# A nanobody against a bacterial ferredoxin

The target is a bacterial ferredoxin: MLRQGTGRVADVPSPPPKEPLMHQLSSEMQACIRSCLDCYQHCQHMALTTCLEKGGDHVAPDHFRLMIDCAEACRAAAALMINHSPYHAEFCRLCAQICRDCAASCEELDGMEACVRACRQCAQACEAMAASP

The site is a largely helical, acidic surface that includes target residues D57, D62, D69, D101, E107, E108 and D110.

The starting nanobody is: QVQLVETGGGSVQAGDSLTLSCAASERVKGIREVGWYRQVPGKEREPVAALRIAYSRTNYADSVEGRFTISRDNAKNTMYLRMSSLKPEDTAVYYCAAIRSRYSGDATTYWGQGTQVTVSS

In silico complex, binder last:
């Protein structure tokens, strides 16, 4: 028969284990991941909708390629942070550079304000992540 | 009408540093490249440095590479030329330029009025 951890000396039991120790993402890293995913979504979505629909300068080869590059960089930075990769800080440094370039290019175009804001927010978060090795 | 205005010129000694600034009177959209040119009396205006906005790609004249740096503050709509290790042969009037290019349209170049840089030996 199980004693079920009761008995008359159970009045000073060891506390039950807390939930298993898990690798938790810090609140700072979670915010950076969210900023990267938001920027990925804006860059890819706006490139393939707003930019394609507007044409002209919105589909200039250097600008359009940069938006796609920025989307890929942001997705990869988020993945490396989620993975607990030791490469995440270095990749965030590159991602921040690409996001700043993309924001500057988008600033020259009408209707890209959401992408500019997302890229700047992501660049700032990634710079902070890169500075905290 | 958009006006580009250079500031920061002046007289310095060989080896000194100087930073030129170029500001636009109002925001101009569609700028794809910004740059600095210089002109010595009796010679044609020559390119010194250029910055393509996409990817922030820079190019420099051979005579200034490693000594000059072009940059742009997008928030202030201002570009800069940081000049270090100045030599007497850098003496010239420096002009900033902003190149408006449309993918399917004609390019337009906006020019500043120039600022003198004089480097004494």
């Amino acid at each position: 028969m199980l004693r079920q951890g009761t008995g008359r000396v159970a009045d000073v039991p060891s506390p039950p284990p807390k939930e298993p120790l898990m690798h938790q993402l810090s609140s700072e890293m979670q915010a950076c991941i969210r900023s990267c995913l938001d920027c990925y979504q804006h860059c890819q979505h706006m490139a393939l909708t707003t930019c394609l629909e507007k044409g002209g300068d919105h589909v200039a080869p250097d600008h359009f390629r940069l938006m796609i590059d920025c989307a890929e960089a942001c997705r990869a930075a988020a993945a490396l942070m989620i993975n607990h990769s030791p490469y995440h800080a270095e990749f965030c440094r590159l991602c921040a550079q690409i996001c700043r370039d993309c924001a500057a290019s988008c600033e020259e175009l009408d209707g890209m304000e959401a992408c500019v804001r997302a890229c700047r927010q992501c660049a700032q978060a990634c710079e902070a992540m890169a500075a905290s090795p | 009408q958009v006006q580009l205005v250079e500031t920061g010129g002046g007289s310095v000694q060989a080896g000194d540093s100087l930073t030129l600034s170029c500001a636009a009177s109002e925001r101009v959209k569609g700028i794809r490249e910004v740059g600095w040119y210089r002109q010595v009396p009796g010679k044609e205006r020559e390119p010194v440095a250029a910055l393509r906005i996409a990817y922030s790609r820079t190019n420099y004249a051979d005579s200034v590479e490693g000594r000059f740096t072009i940059s742009r503050d997008n928030a202030k709509n201002t570009m800069y030329l940081r000049m270090s290790s100045l030599k007497p042969e850098d003496t010239a009037v420096y002009y900033c330029a902003a190149i408006r290019s449309r993918y399917s349209g004609d390019a337009t170049t906006y020019w500043g009025q120039g600022t003198q840089v004089t480097v004494s030996s």

All structures and binding outcomes here are computed predictions, with nothing measured. Numbering runs sequentially along each chain. Each candidate is built from, and compared with, the reference, meaning the best design so far.

## Around the binding loops

Is Y55E/S56A predicted to bind more weakly than the starting design, or more strongly? Far more weakly, the model says. In CDR2, Y55 rests against target R65 and L66 and hydrogen-bonds to D69 and the L66 backbone, while S56 hydrogen-bonds to target D101. No reliable pose emerges without them; a glutamate probably also suits these acidic surroundings poorly.

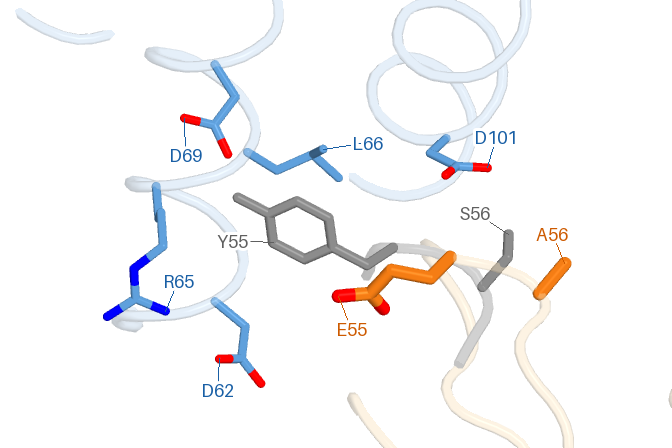
Y55E/S56A near target R65, L66, D69 and D101, with old side chains gray, new ones orange and target residues blue. Dashes in these pictures mark polar contacts in a single prediction; the text follows the consensus of the predictions, so the two can differ.

Which way does predicted affinity move with K29R/A54G/S101G? Upward, making this the reference. In CDR1, R29 hydrogen-bonds to the target's L109 backbone, whereas lysine touched E108 and paired with D110. G54 gives up alanine's packing on target D62, and CDR3 position 101 still only grazes target D57. Binder Y55 now meets D62, while binder R32 and S104 gain hydrogen bonds to target S105 and D57, respectively. Credit cannot be divided among the mutations.

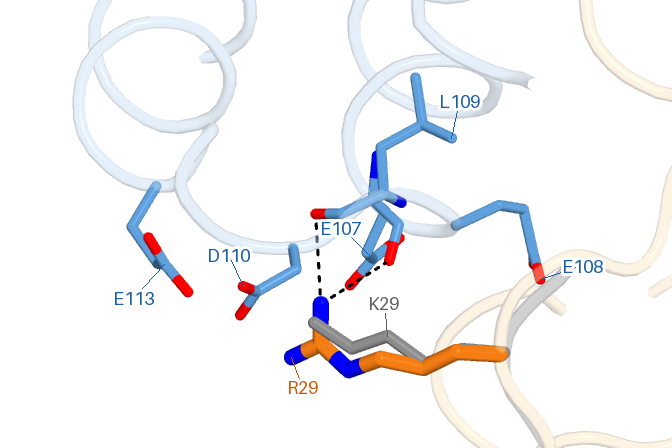
K29R beside target E108, L109 and D110.

What is the verdict on I31T/R52E/G101S? Unfavorable, with weaker predicted binding. T31 lacks isoleucine's backbone hydrogen bond to target E108, and E52 in CDR2 brings negative charge close to target D62, probably a repulsion. Although S101 gains a hydrogen bond to target D57, binder Y103 and S104 lose bonds there, and R29 loses its bond to target L109.

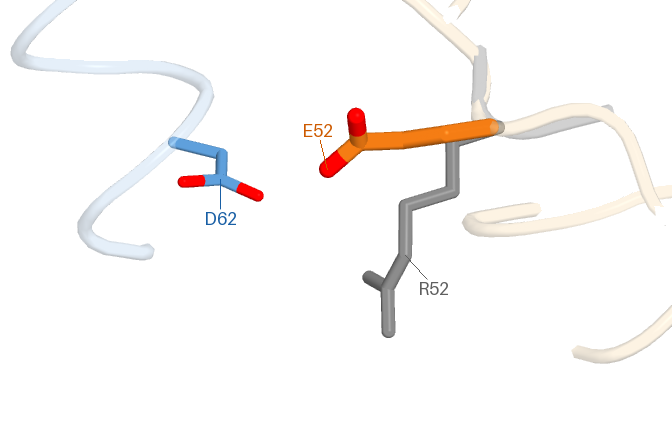
R52E beside target D62.

Is Y55N/Y103F/S104H expected to be a worse binder than the reference? Yes, it is predicted to be much worse, with no dependable pose. It removes the CDR2 tyrosine ring, the hydroxyl of Y103, which lies over target G56, D57, A60 and P61, and the serine that hydrogen-bonds to D57. Any of these could matter.

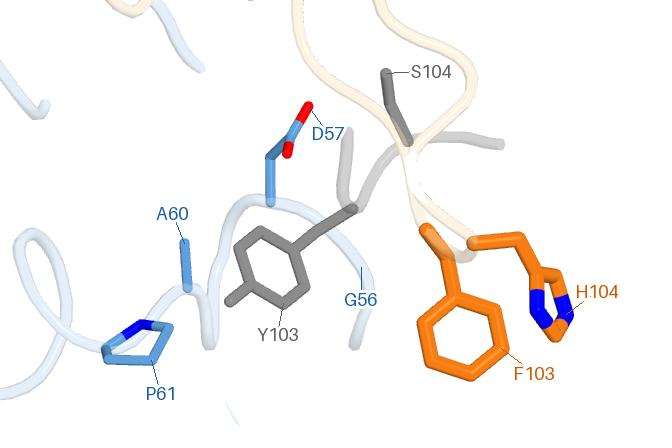
Y103F/S104H laid onto the reference pose, near target G56, D57, A60 and P61.

How does G30H/D106G rate? Beneficial, most likely, and it becomes the reference. H30 keeps glycine's backbone hydrogen bonds to target E108, while its ring packs against target D57 and L109 and hydrogen-bonds to D57. Bridging these parts of the site plausibly helps. CDR3 position 106 makes no lasting contact either way, though shedding an acid could also contribute.

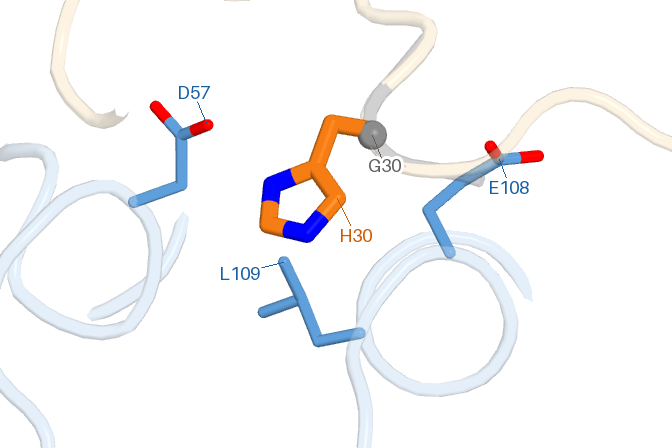
G30H among target D57, E108 and L109.

Does I53F/Y103L reduce predicted binding? Yes, sharply, and no convincing pose forms. In CDR2, I53 sits against target A104, where phenylalanine may be too bulky. In CDR3, leucine may cover target G56 through P61 less well than a flat tyrosine ring.

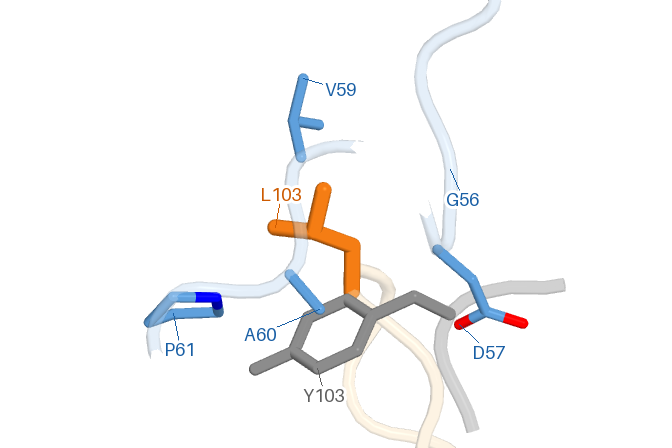
Y103L near target G56, D57, A60 and P61.

Is R29Y/H30R/S104Y expected to bind more weakly or more strongly? Much more weakly, by prediction. Y29 leans on target E108 but loses arginine's links to L109 and D110. R30 forms a salt bridge with target D57 yet leaves L109, and Y104 abandons serine's hydrogen bonding to D57. The new salt bridge apparently cannot offset the losses.

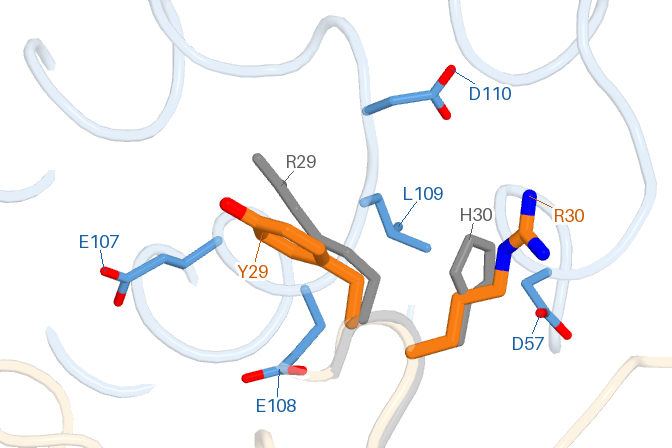
H30R/R29Y near target D57, E108, L109 and D110.

## CDR2 and its neighboring loops

Where does computed affinity go with R32L/Y55Q? Steeply downward, without a trustworthy pose. In the reference, R32 of CDR1 pairs with target D62 and hydrogen-bonds to S105, neither of which leucine's side chain can do. Glutamine can hydrogen-bond but probably cannot match tyrosine's packing across target D62, R65 and L66.

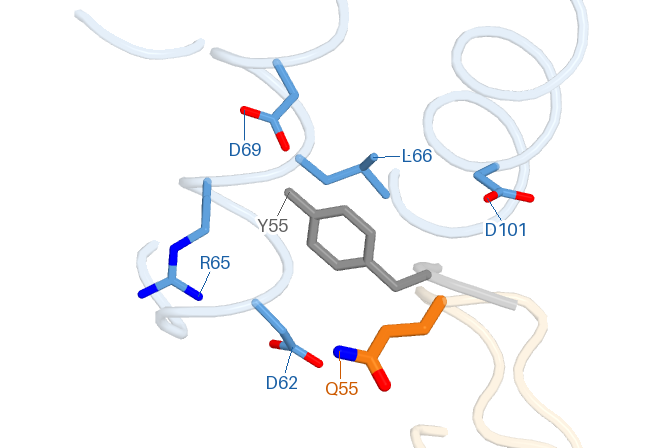
Y55Q laid onto the reference pose, near target D62, R65, L66 and D69.

What is the verdict on Y55F/S56E? Strongly unfavorable for predicted binding, with no reliable pose. Phenylalanine keeps the ring but lacks the hydroxyl for bonding to target D69. Glutamate adds an acid where the binder's backbone bonds to target D101. Either could be responsible.

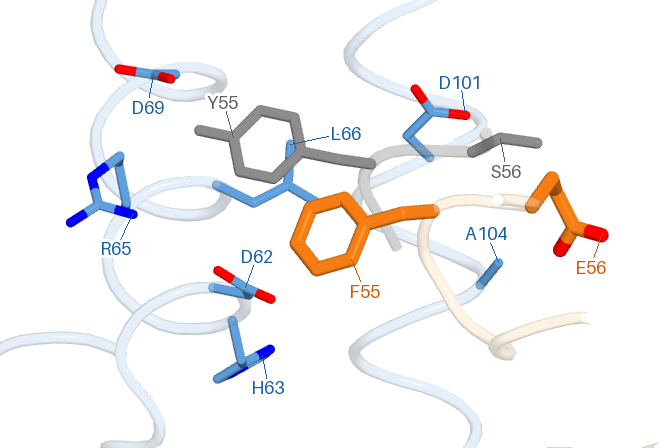
Y55F/S56E near target R65, L66, D69 and D101.

Is G54N/S104K worse than the reference? Yes, far worse in the model, which finds no convincing placement. G54 lies just within reach of target L66, D101 and S105, so asparagine may crowd them. Lysine complements target D57 in charge but may be too long to replace serine's close hydrogen bonding.

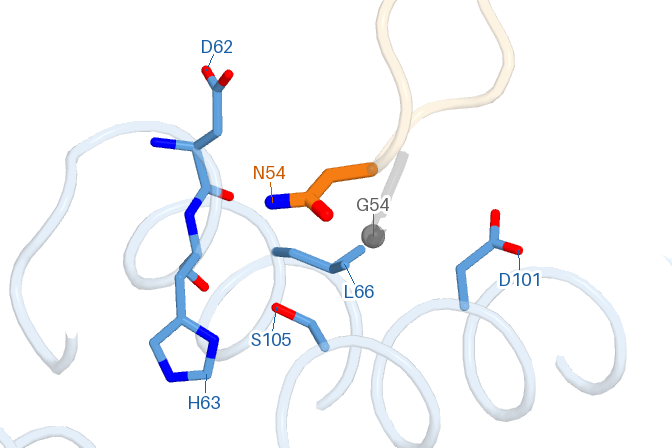
G54N near target L66, D101 and S105.

## CDR1 and the surrounding contacts

How does R29N/I31K rate? Very harmful to predicted binding, leaving the pose uncertain. Asparagine cannot keep arginine's salt bridge to target D110. Lysine replaces a branched, hydrophobic residue whose backbone bonds to target E108, perhaps unsettling the loop. Added positive charge is apparently no guarantee on this surface.

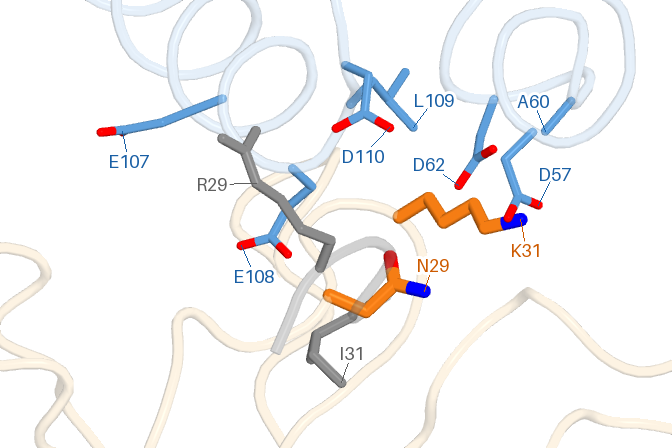
R29N/I31K laid onto the reference pose, near target E108, L109 and D110.

Is V28I/R29K/H30G expected to reduce binding? Yes, it is. Position 28 only brushes target E108 with either residue. K29 keeps the salt bridge to target D110 but loses the L109 backbone bond, and G30 gives up histidine's contacts with target D57 and L109. This fits the idea that R29 and H30 helped earlier.

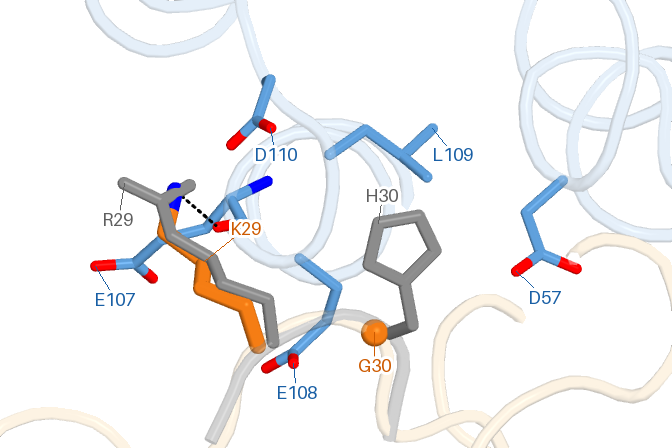
R29K/H30G near target D57, L109 and D110.

Is G54S/Y55N/S104R predicted to bind more weakly or more strongly? Far more weakly, as computed, with no dependable pose. Serine adds bulk near target S105, asparagine removes the ring lying on target R65 and L66, and arginine replaces the small partner of target D57. Their separate effects are unknown.

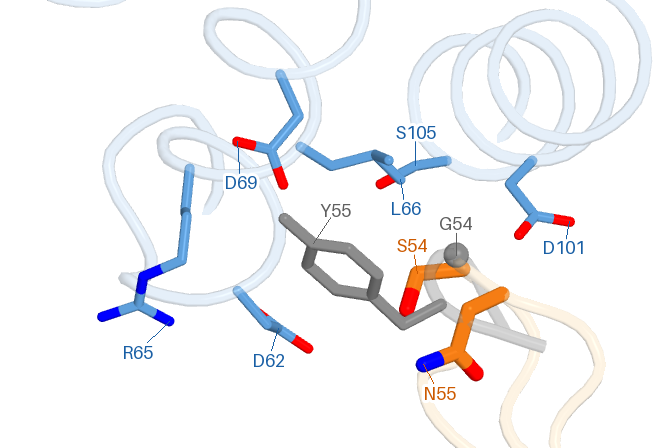
Y55N/G54S laid onto the reference pose, near target R65, L66, D69 and S105.

Which way does modelled affinity move with R32E/I53T? Downward. E32 loses arginine's links to target D62 and S105, and T53 packs against target E108 instead of A104. Binder R57 picks up a salt bridge with D62, seemingly too little to compensate.

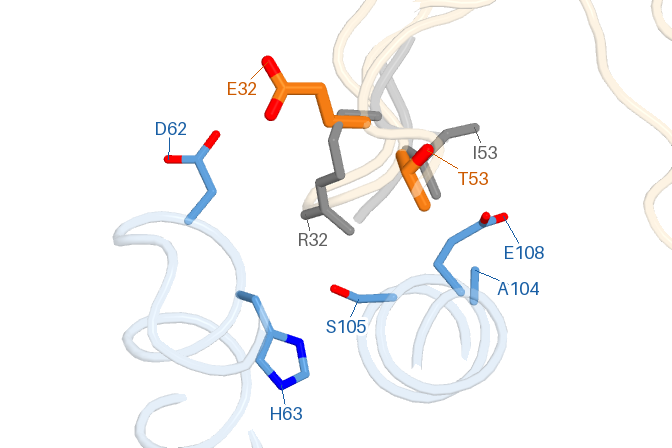
I53T/R32E near target D62, A104, S105 and E108.

What is the verdict on I31T/G101L? Very unfavorable for predicted binding, and no credible pose results. Threonine makes the residue beside target E108 more polar, while leucine adds bulk where glycine skims target D57. The loops may be distorted, but the contacts do not settle the cause.

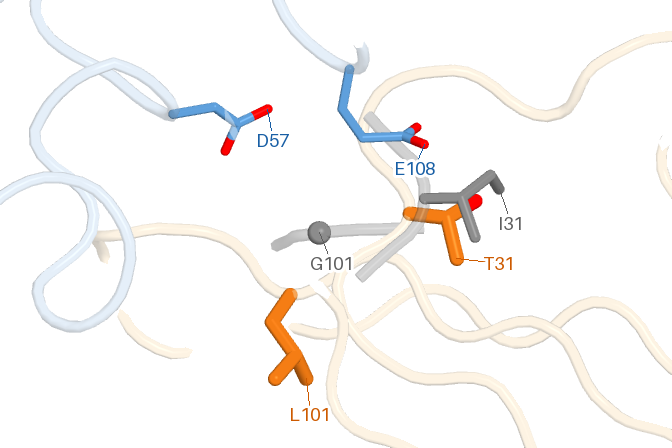
I31T/G101L near target D57 and E108.

Is H30G/R32Y worse than the reference? Yes, predicted binding is much worse. G30 keeps its backbone bonds to target E108 but loses D57 and L109, while Y32 holds neither target D62 nor S105. Binder R57 again pairs with D62, without rescuing the candidate.

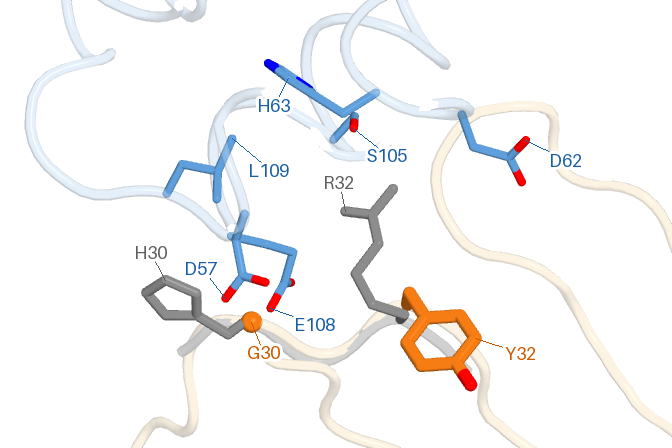
H30G/R32Y near target D57, D62, S105 and L109.

How does I31V/A107P rate? Beneficial, most likely, so both mutations are kept. V31 retains the backbone bond to target E108 and now packs against it too. P107 stays clear of the target, as alanine did, but might stiffen CDR3. Binder S104 gains a backbone bond to target D57, while Y103 loses target A60 and P61, so the contacts explain the gain only partly.

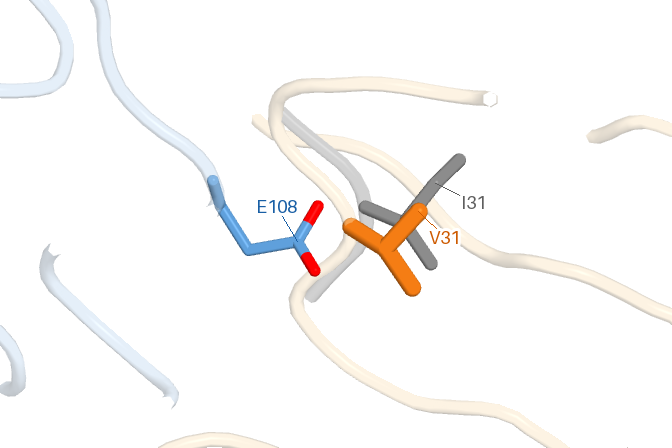
I31V beside target E108.

## What the target favors

The best design carries K29R/G30H/I31V/A54G/S101G/D106G/A107P. It is predicted to bind far better than the starting nanobody, with moderate confidence in its interface.

Its sequence is: QVQLVETGGGSVQAGDSLTLSCAASERVRHVREVGWYRQVPGKEREPVAALRIGYSRTNYADSVEGRFTISRDNAKNTMYLRMSSLKPEDTAVYYCAAIRGRYSGGPTTYWGQGTQVTVSS

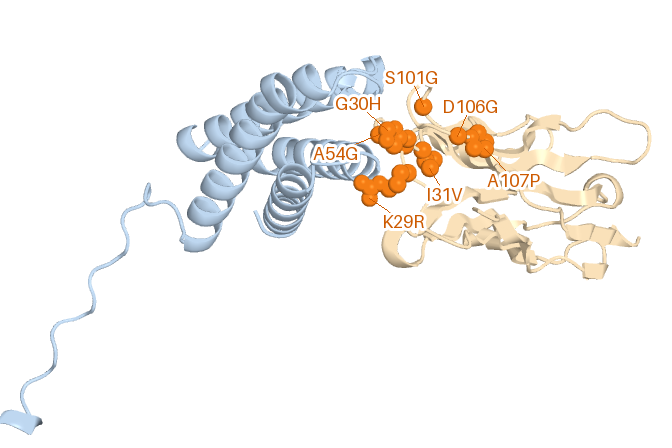
The final complex, with the target pale blue, the binder pale orange and side chains that differ from the start as orange spheres.

The predictions favor well-placed arginines facing the target's acids: binder R27 at E107, R29 at D110, R52 at D62 and framework R72 at E108. Binder R32 also seems worth keeping, though it has no clear contact in the final model. CDR1 does best with histidine at 30, spanning target D57 and L109, and a compact hydrophobic residue at 31, with backbone bonds from both to target E108.

In CDR2, they favor isoleucine at 53 against target A104, glycine at 54, serine at 56 by target D101, and tyrosine at 55 for packing on target R65 and L66 and bonding to D69. In CDR3, they favor glycine at 101, tyrosine at 103 and serine at 104, all near target D57.

The predictions argue against acids at binder positions 32, 52, 55 and 56, bulk at 54, 101 and 104, polar residues at 31, and replacing either Y55 or Y103. Because every candidate combines mutations, each single-position preference remains an inference.